A tyrosine on a β-strand stands out in this site on large ribosomal subunit protein uL18 from Legionella pneumophila, where the second and third helices of an 89-residue minibinder lie across the target's sheet. All structures and binding changes described here are computational predictions, not experimental observations.

Target sequence: MNKQNARHRRGLKAKALIRKTGRSRLVVYRSGVHIYSQIVKSDQLGDKVLVASSTIDKELRSSLTGKSKVEQASLVGQLLGKRAKAAGITQVAFDRAGYKYHGRVKALAEGAREAGLDF

Starting binder, the initial lead: SAKDELIRELEEAVKEFEGAAKETAGVNPVLARIYKIFAHITKDIKGKLYEPRVRKELERFLEFAKRNMRNKPVIRKLIRIIERYLASQ

In silico complex, binder last:
């Protein structure tokens, strides 16, 4: 009982420390049809979205036609990384928001890495 | 019904997000893109409120909203709307 509580507390403490350092986070939302992503930085003044990309982006519309949802997620990730590079952002922490690392979430992350994001 | 009331509140939220996107487009295009994303997700969820798995989607959208721009008034309002509905169910 005490060992399990100590591990839980150590995990919470590490997560709190990561949030305190203020490293930008790659955050994902996945619906049945679409996937959305953004890079967010938090500080004492609040949250700021630095870049975003999704399957509703007009820039991607023609590129998405005829592609699987996994392929579309890869393109969303690549666009996110391109926009992040243009904004001078290279290093992020990947926040899966409770999603498993597979399928569309994995494809988005791999696309972002291919485009130059480090996480 | 509680779902009908939520539909009306989400319809208002969509209009507020679309308005905020328009107002910020020339000044902060990244923020405008975020408001468009929130409008789109909100509209999608509104159309699915009578589907069996909508509670899980509401919970995921709530978490997404809290991880992003929770300090923006229109997003805080959305968060309160969803939290109140989930607490009542």
């Amino acid at each position: 009982m005490n060992k399990q509580n100590a591990r839980h507390r150590r995990g919470l403490k590490a997560k709190a420390l990561i949030r305190k350092t203020g490293r930008s986070r790659l955050v994902v939302y996945r619906s049945g049809v679409h996937i959305y992503s953004q890079i967010v930085k938090s500080d004492q003044l609040g949250d700021k979205v630095l870049v975003a990309s999704s399957t509703i982006d007009k820039e991607l519309r023609s590129s998405l036609t005829g592609k699987s949802k996994v392929e579309q997620a890869s393109l969303v990730g690549q666009l996110l990384g391109k926009r992040a590079k243009a904004a001078g952002i290279t290093q992020v922490a990947f926040d899966r928001a409770g999603y498993k690392y597979h399928g569309r979430v994995k494809a988005l992350a791999e696309g972002a890495r291919e485009a130059g994001l480090d996480f | 019904s509680a779902k009908d009331e939520l539909i009306r509140e989400l319809e208002e939220a969509v209009k507020e997000f679309e308005g905020a996107a328009k107002e910020t487009a020339g000044v902060n295009p990244v923020l405008a893109r975020i408001y468009k994303i929130f409008a789109h997700i909100t509209k999608d969820i509104k159309g699915k409120l009578y589907e069996p798995r909508v509670r899980k989607e509401l919970e995921r959208f709530l978490e997404f909203a809290k991880r992003n721009m929770r300090n923006k008034p229109v997003i805080r309002k959305l968060i309160r709307i969803i939290e109140r509905y989930l607490a009542s169910q």

Every mutation is in the binder, and each mutant is built from and compared with the current lead.

## Mutant 1

Q: What does Asn68Thr, at the end of helix 3, do?

A: Predicted binding is improved, and the mutation is carried forward. Threonine, like asparagine, touches and hydrogen-bonds to target Gln38, so the contacts do not explain the gain.

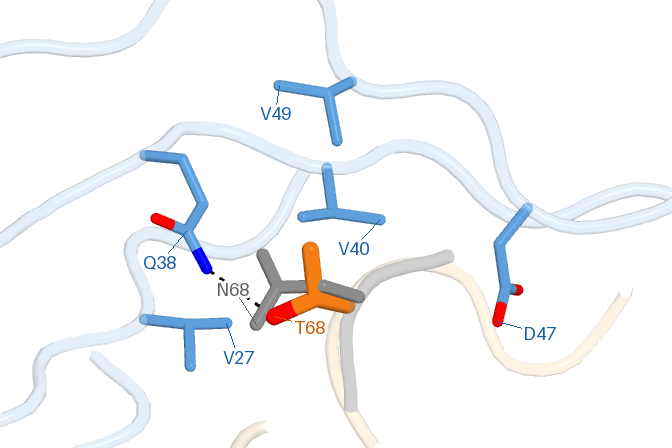
Asn68Thr, with the old side chain gray, the new one orange, and target residues including Val27, Gln38 and Val40 blue. These views use one predicted model apiece and draw its polar contacts as dashes; the discussion ignores those that don't recur across predictions.

## Mutant 2

Q: How does Arg60Trp in helix 3 fare?

A: Computed binding goes down, and Arg60 stays. Tryptophan keeps the contact with target Tyr99, adds Tyr29 and removes a positive charge near target Arg30. However, binder Val30 loses touch with target Val51, so the bulky ring may shift the binder.

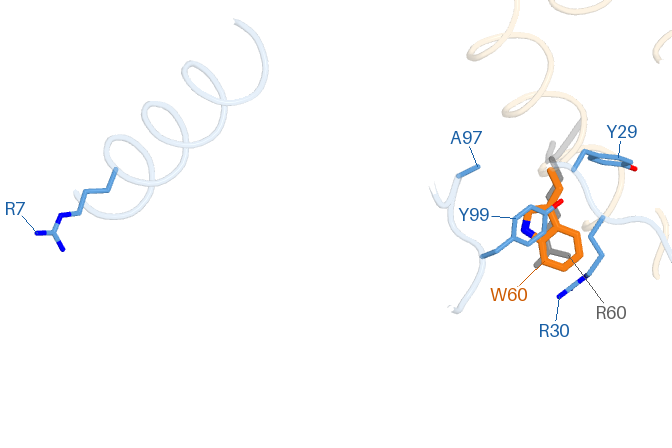
Arg60Trp beside target Tyr29, Arg30 and Tyr99.

## Mutant 3

Q: What follows from His40Phe and Ile41Trp together in helix 2?

A: The modelled interface deteriorates sharply, and both are dropped. Phe40 meets target His34 as well as Ile56, which histidine already touched. Ile41 lay against target Tyr29 and Tyr36, whereas Trp41 hydrogen-bonds to Tyr29 and loses Tyr36. Tryptophan may fit poorly here, though the effects of the two mutations cannot be separated.

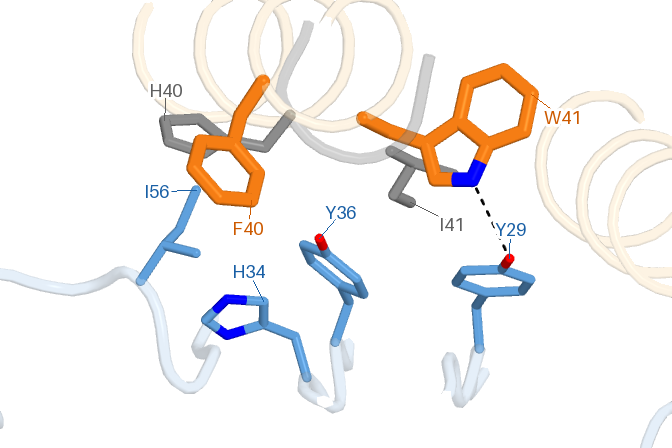
His40Phe and Ile41Trp with target Tyr29, His34, Tyr36 and Ile56.

## Mutant 4

Q: Helix 2 receives Arg33Tyr and Ile34Val. What happens?

A: The modelled interface improves, and this mutant becomes the current lead. Arg33 formed a salt bridge with target Asp57 but sat near the like-charged target Arg83. Tyr33 still rests on target Ala52 and hydrogen-bonds to Asp57 and to the side chain and backbone of Ser54. Val34 keeps isoleucine's contacts with target Gln38 and Val49. Less repulsion, new hydrogen bonds and a smaller residue at 34 could each contribute.

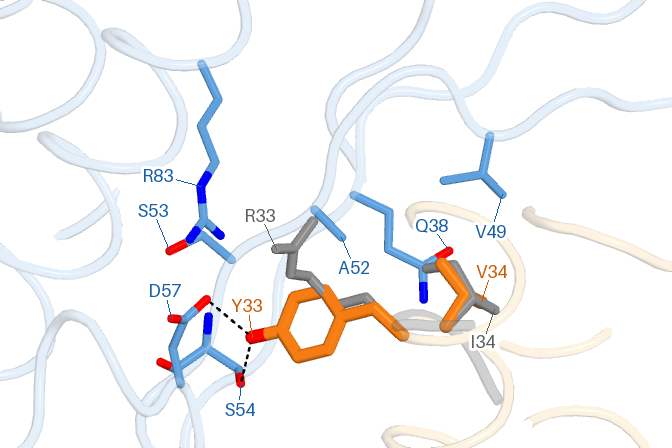
Arg33Tyr and Ile34Val with target Gln38, Val49, Ser54, Asp57 and Arg83.

## Mutant 5

Q: What is the effect of Ile45Met in helix 2 with Arg67Lys in helix 3?

A: Predicted binding is essentially unchanged, and neither is kept. Either residue at 45 only grazes target Tyr29. Lys67, also positive, preserves the salt bridge to target Asp95 and the backbone hydrogen bond with Arg25, while exchanging a contact with Ala97 for Val27.

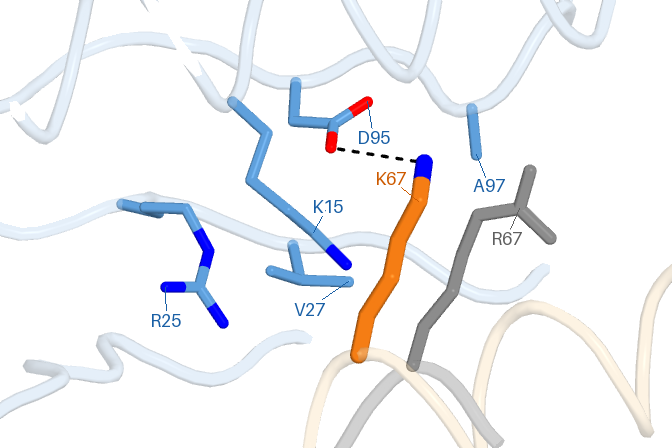
Arg67Lys near target Arg25, Val27, Asp95 and Ala97.

## Mutant 6

Q: Phe64Trp enlarges a ring in helix 3. What is the result?

A: It is predicted to be neutral, so Phe64 remains. Both rings cover target Val27, Tyr29 and Gln38, with tryptophan reaching Tyr36 in place of Val28. Binder Leu31 also replaces Met69 against target Val49. These exchanges appear to balance.

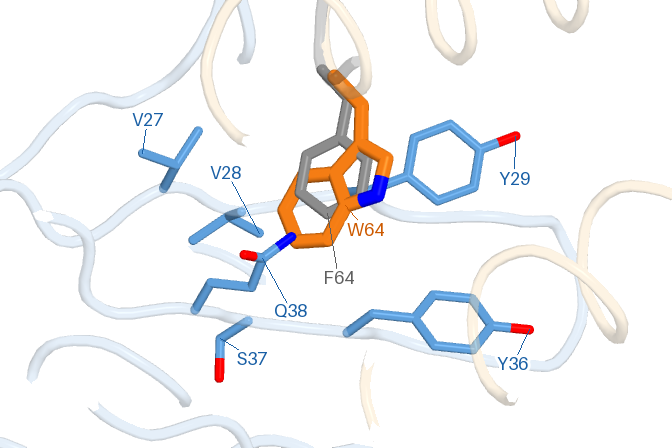
Phe64Trp with target Val27, Val28, Tyr29, Tyr36 and Gln38.

## Mutant 7

Q: What do Ile41Lys in helix 2 and Phe61Asp in helix 3 do together?

A: Computed binding goes down steeply, and the pair is rejected. In the current lead, both residues touch target Tyr29, and Ile41 also meets Tyr36. The mutant cannot be placed reliably on the target, so its contacts are unknown. Burying charges against these rings is probably costly, but neither mutation is tested alone.

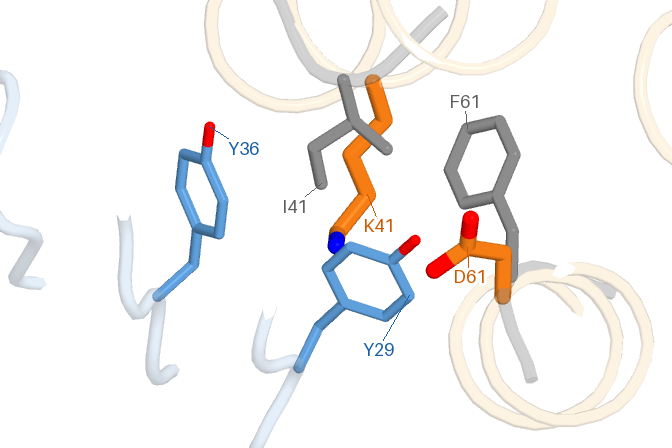
Ile41Lys and Phe61Asp laid onto the earlier design's pose, with target Tyr29 and Tyr36.

## Mutant 8

Q: How does the design respond to Val30Phe in helix 2?

A: Predicted binding is greatly reduced, and Val30 is retained. Valine sits against target Val49 and Val51. Phenylalanine keeps Val51 but leaves Val49 for Arg83, suggesting that the ring is too large for valine's place.

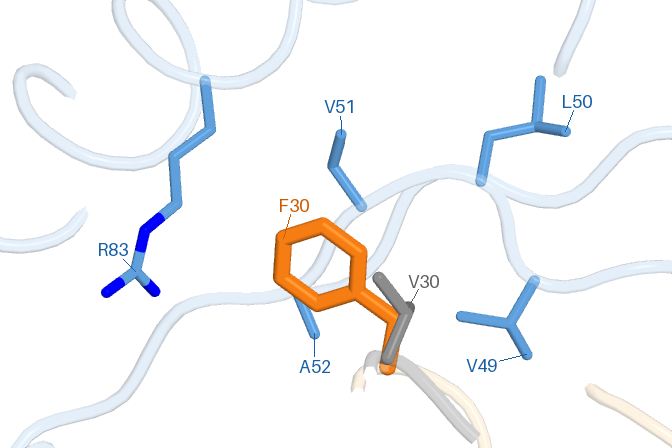
Val30Phe among target Val49, Val51 and Arg83.

## Mutant 9

Q: What comes of combining His40Met and Arg60Phe?

A: The modelled interface is about as good as before, and the current lead stands. Met40 holds target Ile56 but gives up histidine's contact with His34 and hydrogen bond to Tyr36. Phe60 extends from target Tyr99 to Tyr29 and Gly98, and binder Asn71 gains a hydrogen bond to the backbone of target Asp47. Gains may offset losses, or all may be minor.

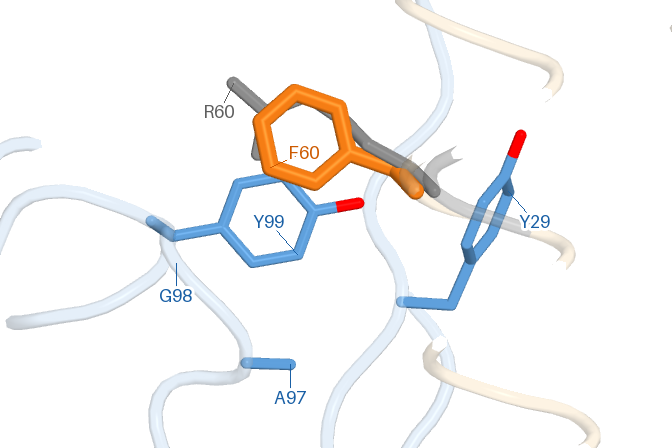
Arg60Phe with target Tyr29, Gly98 and Tyr99.

## Mutant 10

Q: And Val54Ile with Arg60His, both in helix 3?

A: Computed binding holds about level, and neither is adopted. Position 54 has no consistent target contact before or after. His60 adds target Tyr29 to arginine's contact with Tyr99, without evident benefit.

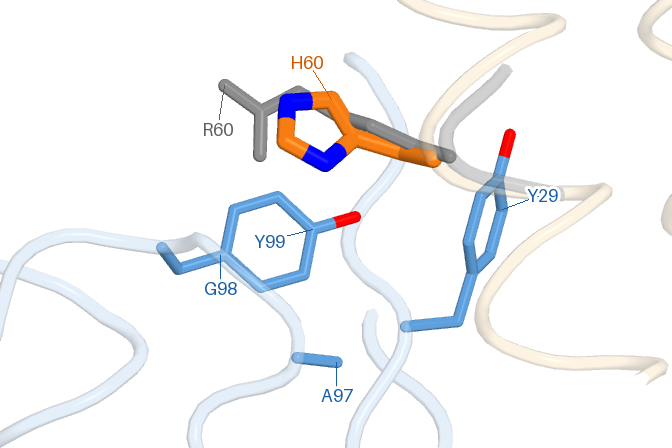
Arg60His beside target Tyr29 and Tyr99.

## Mutant 11

Q: Glu57Asp shortens an acidic side chain in helix 3. What follows?

A: Predicted binding is much the same, so Glu57 stays. Both acids merely brush target Tyr29, which probably leaves little to gain or lose.

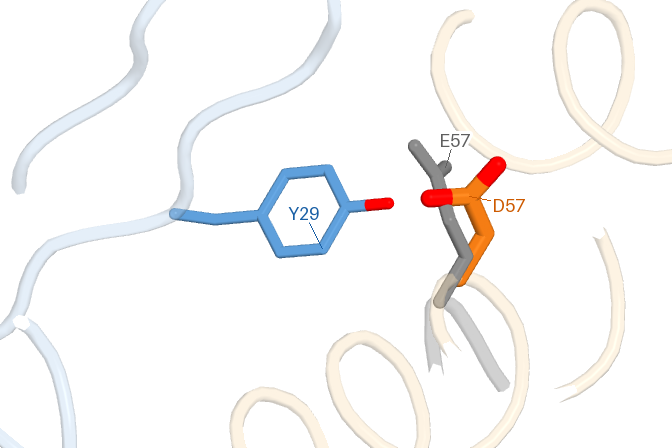
Glu57Asp near target Tyr29.

## Mutant 12

Q: What happens when Val30Ser puts a small polar residue in helix 2?

A: The mutation is predicted to be neutral and is not kept. Serine gives up valine's nonpolar contacts with target Val49 and Val51, but a new hydrogen bond to the backbone of target Leu50 may compensate. Binder Arg60 also picks up target Tyr29.

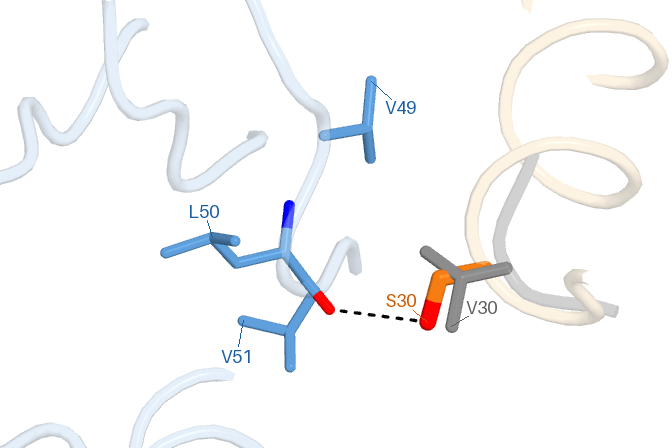
Val30Ser with target Val49, Leu50 and Val51.

## Mutant 13

Q: How does Ile41Tyr compare with the current lead?

A: It is predicted to be strongly deleterious and is discarded. Tyrosine still touches target Tyr29 and Tyr36, but binder His40 loses its hydrogen bond to Tyr36, and binder Arg60 comes near the positive target Arg30. The larger ring seems to disturb the surrounding fit.

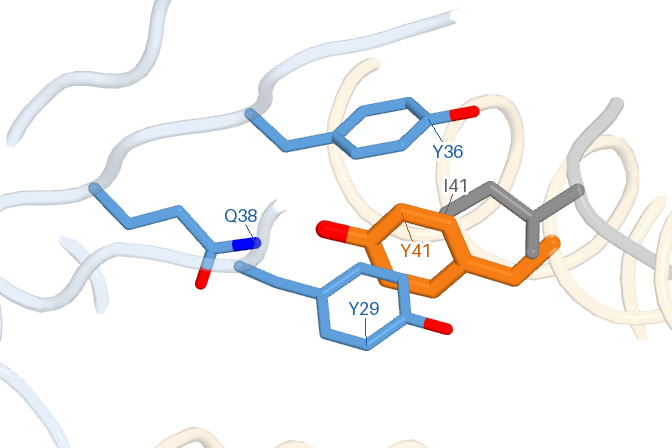
Ile41Tyr with target Tyr29, Tyr36 and Gln38.

## Mutant 14

Q: What does Val34Ala in helix 2 do?

A: Computed binding goes up, and Ala34 joins Tyr33 and Thr68 in the current lead. Alanine keeps valine's contact with target Val49 but no longer reaches Gln38, while binder Asn71 gains a hydrogen bond to the backbone of target Asp47. A smaller side chain may let the helix settle more comfortably on the sheet.

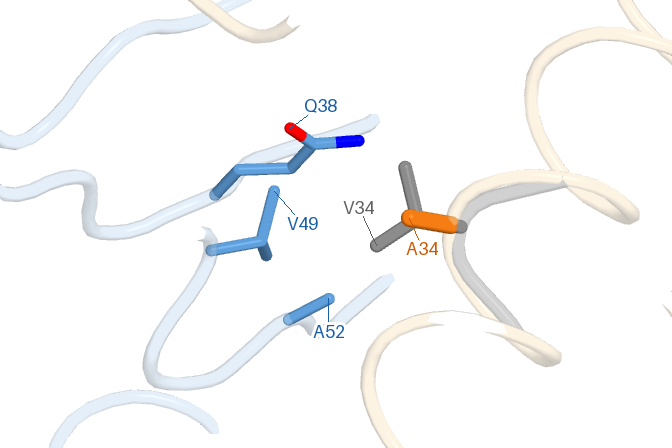
Val34Ala near target Gln38, Val49 and Ala52.

## Mutant 15

Q: Ile41Leu exchanges one isomer for another. What is the outcome?

A: Predicted binding is reduced, so Ile41 remains. Both residues meet target Tyr29 and Tyr36, and the contacts alone offer no explanation. Isoleucine's branching may match the rings better.

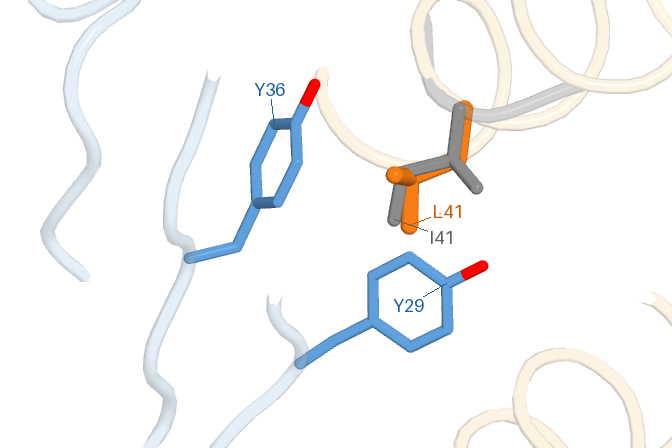
Ile41Leu beside target Tyr29 and Tyr36.

## Mutant 16

Q: How do Tyr33Phe and His40Ala fare as a pair?

A: Computed binding hardly moves, and neither is carried forward. Phe33 loses the hydrogen bonds to target Ser54 and Asp57 but lies along Ala52, Ser53, Ser54, Ile56 and Asp57. Ala40 touches target Tyr36 and Ile56, without histidine's hydrogen bond or His34 contact. Binder Ile37 gains target Ser54, and binder Asn71 loses its backbone bond to target Asp47. Added packing may stand in for the lost hydrogen bonds.

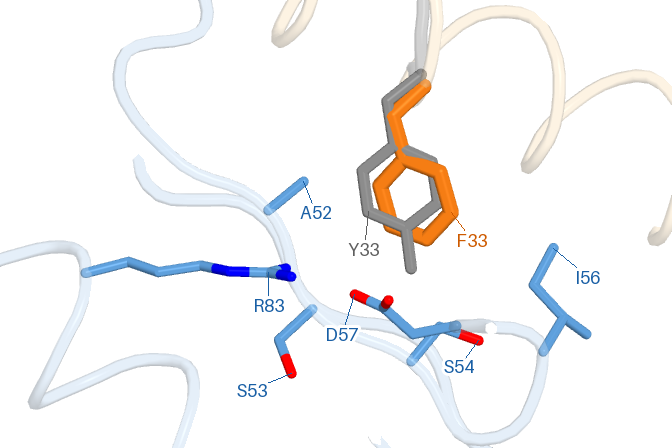
Tyr33Phe with target Ala52, Ser53, Ser54, Ile56 and Asp57.

## Mutant 17

Q: What results from Ile41Val together with Arg60Val?

A: The modelled interface deteriorates, and the pair is set aside. Val41 retains target Tyr29 and Tyr36, while Val60 retains Tyr29 and Tyr99 and removes the charge near target Arg30. The shorter side chains may fill the space less well, though either mutation could be responsible.

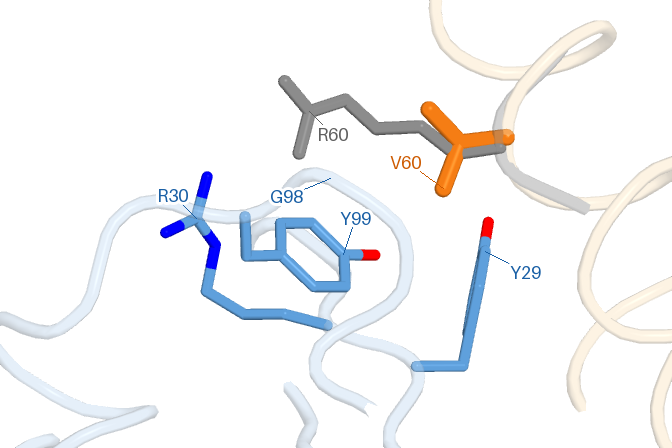
Arg60Val near target Tyr29, Arg30 and Tyr99.

## Mutant 18

Q: What about Asn71Leu, in the loop after helix 3?

A: Predicted binding is effectively unchanged, and Asn71 stays. Leucine keeps the contact with target Gly46, but its side chain cannot hydrogen-bond to the Asp47 backbone. That bond therefore seems to contribute little.

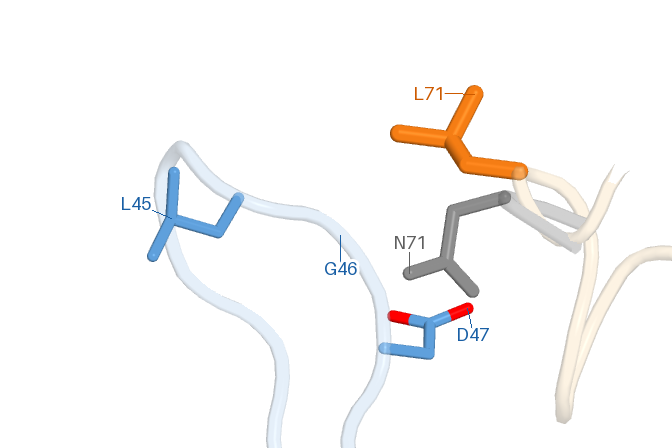
Asn71Leu beside target Leu45, Gly46 and Asp47.

## Mutant 19

Q: Helix 3 takes Arg60Phe and Thr68Trp. What happens?

A: The combination is predicted to be deleterious and is not kept. Phe60 adds target Gly98 to Tyr29 and Tyr99. Thr68 touched target Val27, Gln38 and Val40, whereas Trp68 trades Val27 for Val49 and hydrogen-bonds to Gln38. Binder Asn71 loses its bond to target Asp47. Since Arg60Phe appeared earlier in a neutral pair, bulk at 68 is the likelier cause, though it is not isolated.

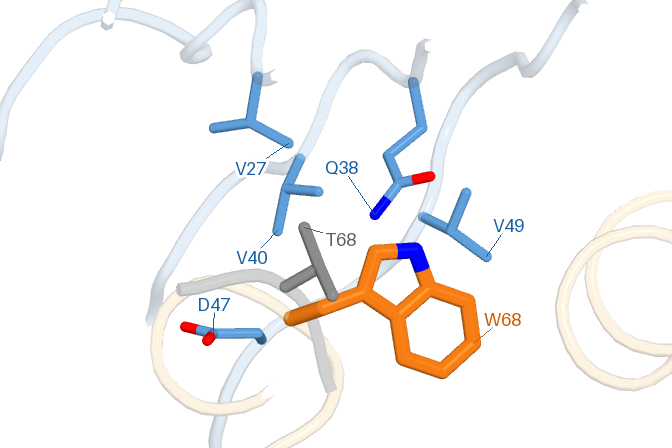
Thr68Trp with target Val27, Gln38, Val40 and Val49.

## The final design

The best design overall is mutant 14, which carries Arg33Tyr, Ile34Ala and Asn68Thr relative to the start. Its predicted binding is greatly improved over the starting binder's, and its interface is modelled with confidence.

Final sequence: SAKDELIRELEEAVKEFEGAAKETAGVNPVLAYAYKIFAHITKDIKGKLYEPRVRKELERFLEFAKRTMRNKPVIRKLIRIIERYLASQ

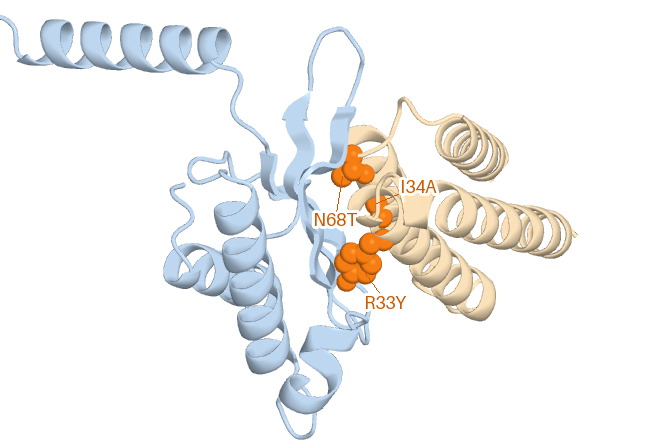
The final complex, with the target pale blue, the binder pale orange and the side chains that differ from the start as orange spheres.

## What this target wants

The predictions favor a nonpolar surface over target Tyr29, Tyr36 and Val27, supplied by binder Ile37, Ile41, Phe61 and Phe64. Isoleucine is preferred at 41, where every mutant carrying a replacement fares worse, even with leucine alone. Position 64 accepts phenylalanine or tryptophan.

Around this core, the predictions favor alanine at binder position 34 against target Val49, threonine at 68 against target Gln38, and a small residue such as valine or serine at 30. An uncharged aromatic ring appears to suit position 33, near target Ala52 and Asp57, and either arginine or lysine at 67 pairs with target Asp95. Binder positions 40, 45, 54, 57, 60 and 71 tolerate some substitutions without predicted gain.

The predictions argue against aromatic bulk at 30 or 41 and tryptophan at 60. On the evidence of paired mutations, they also disfavor tryptophan at 68 and charges at 41 and 61, where the binder faces the target's tyrosines.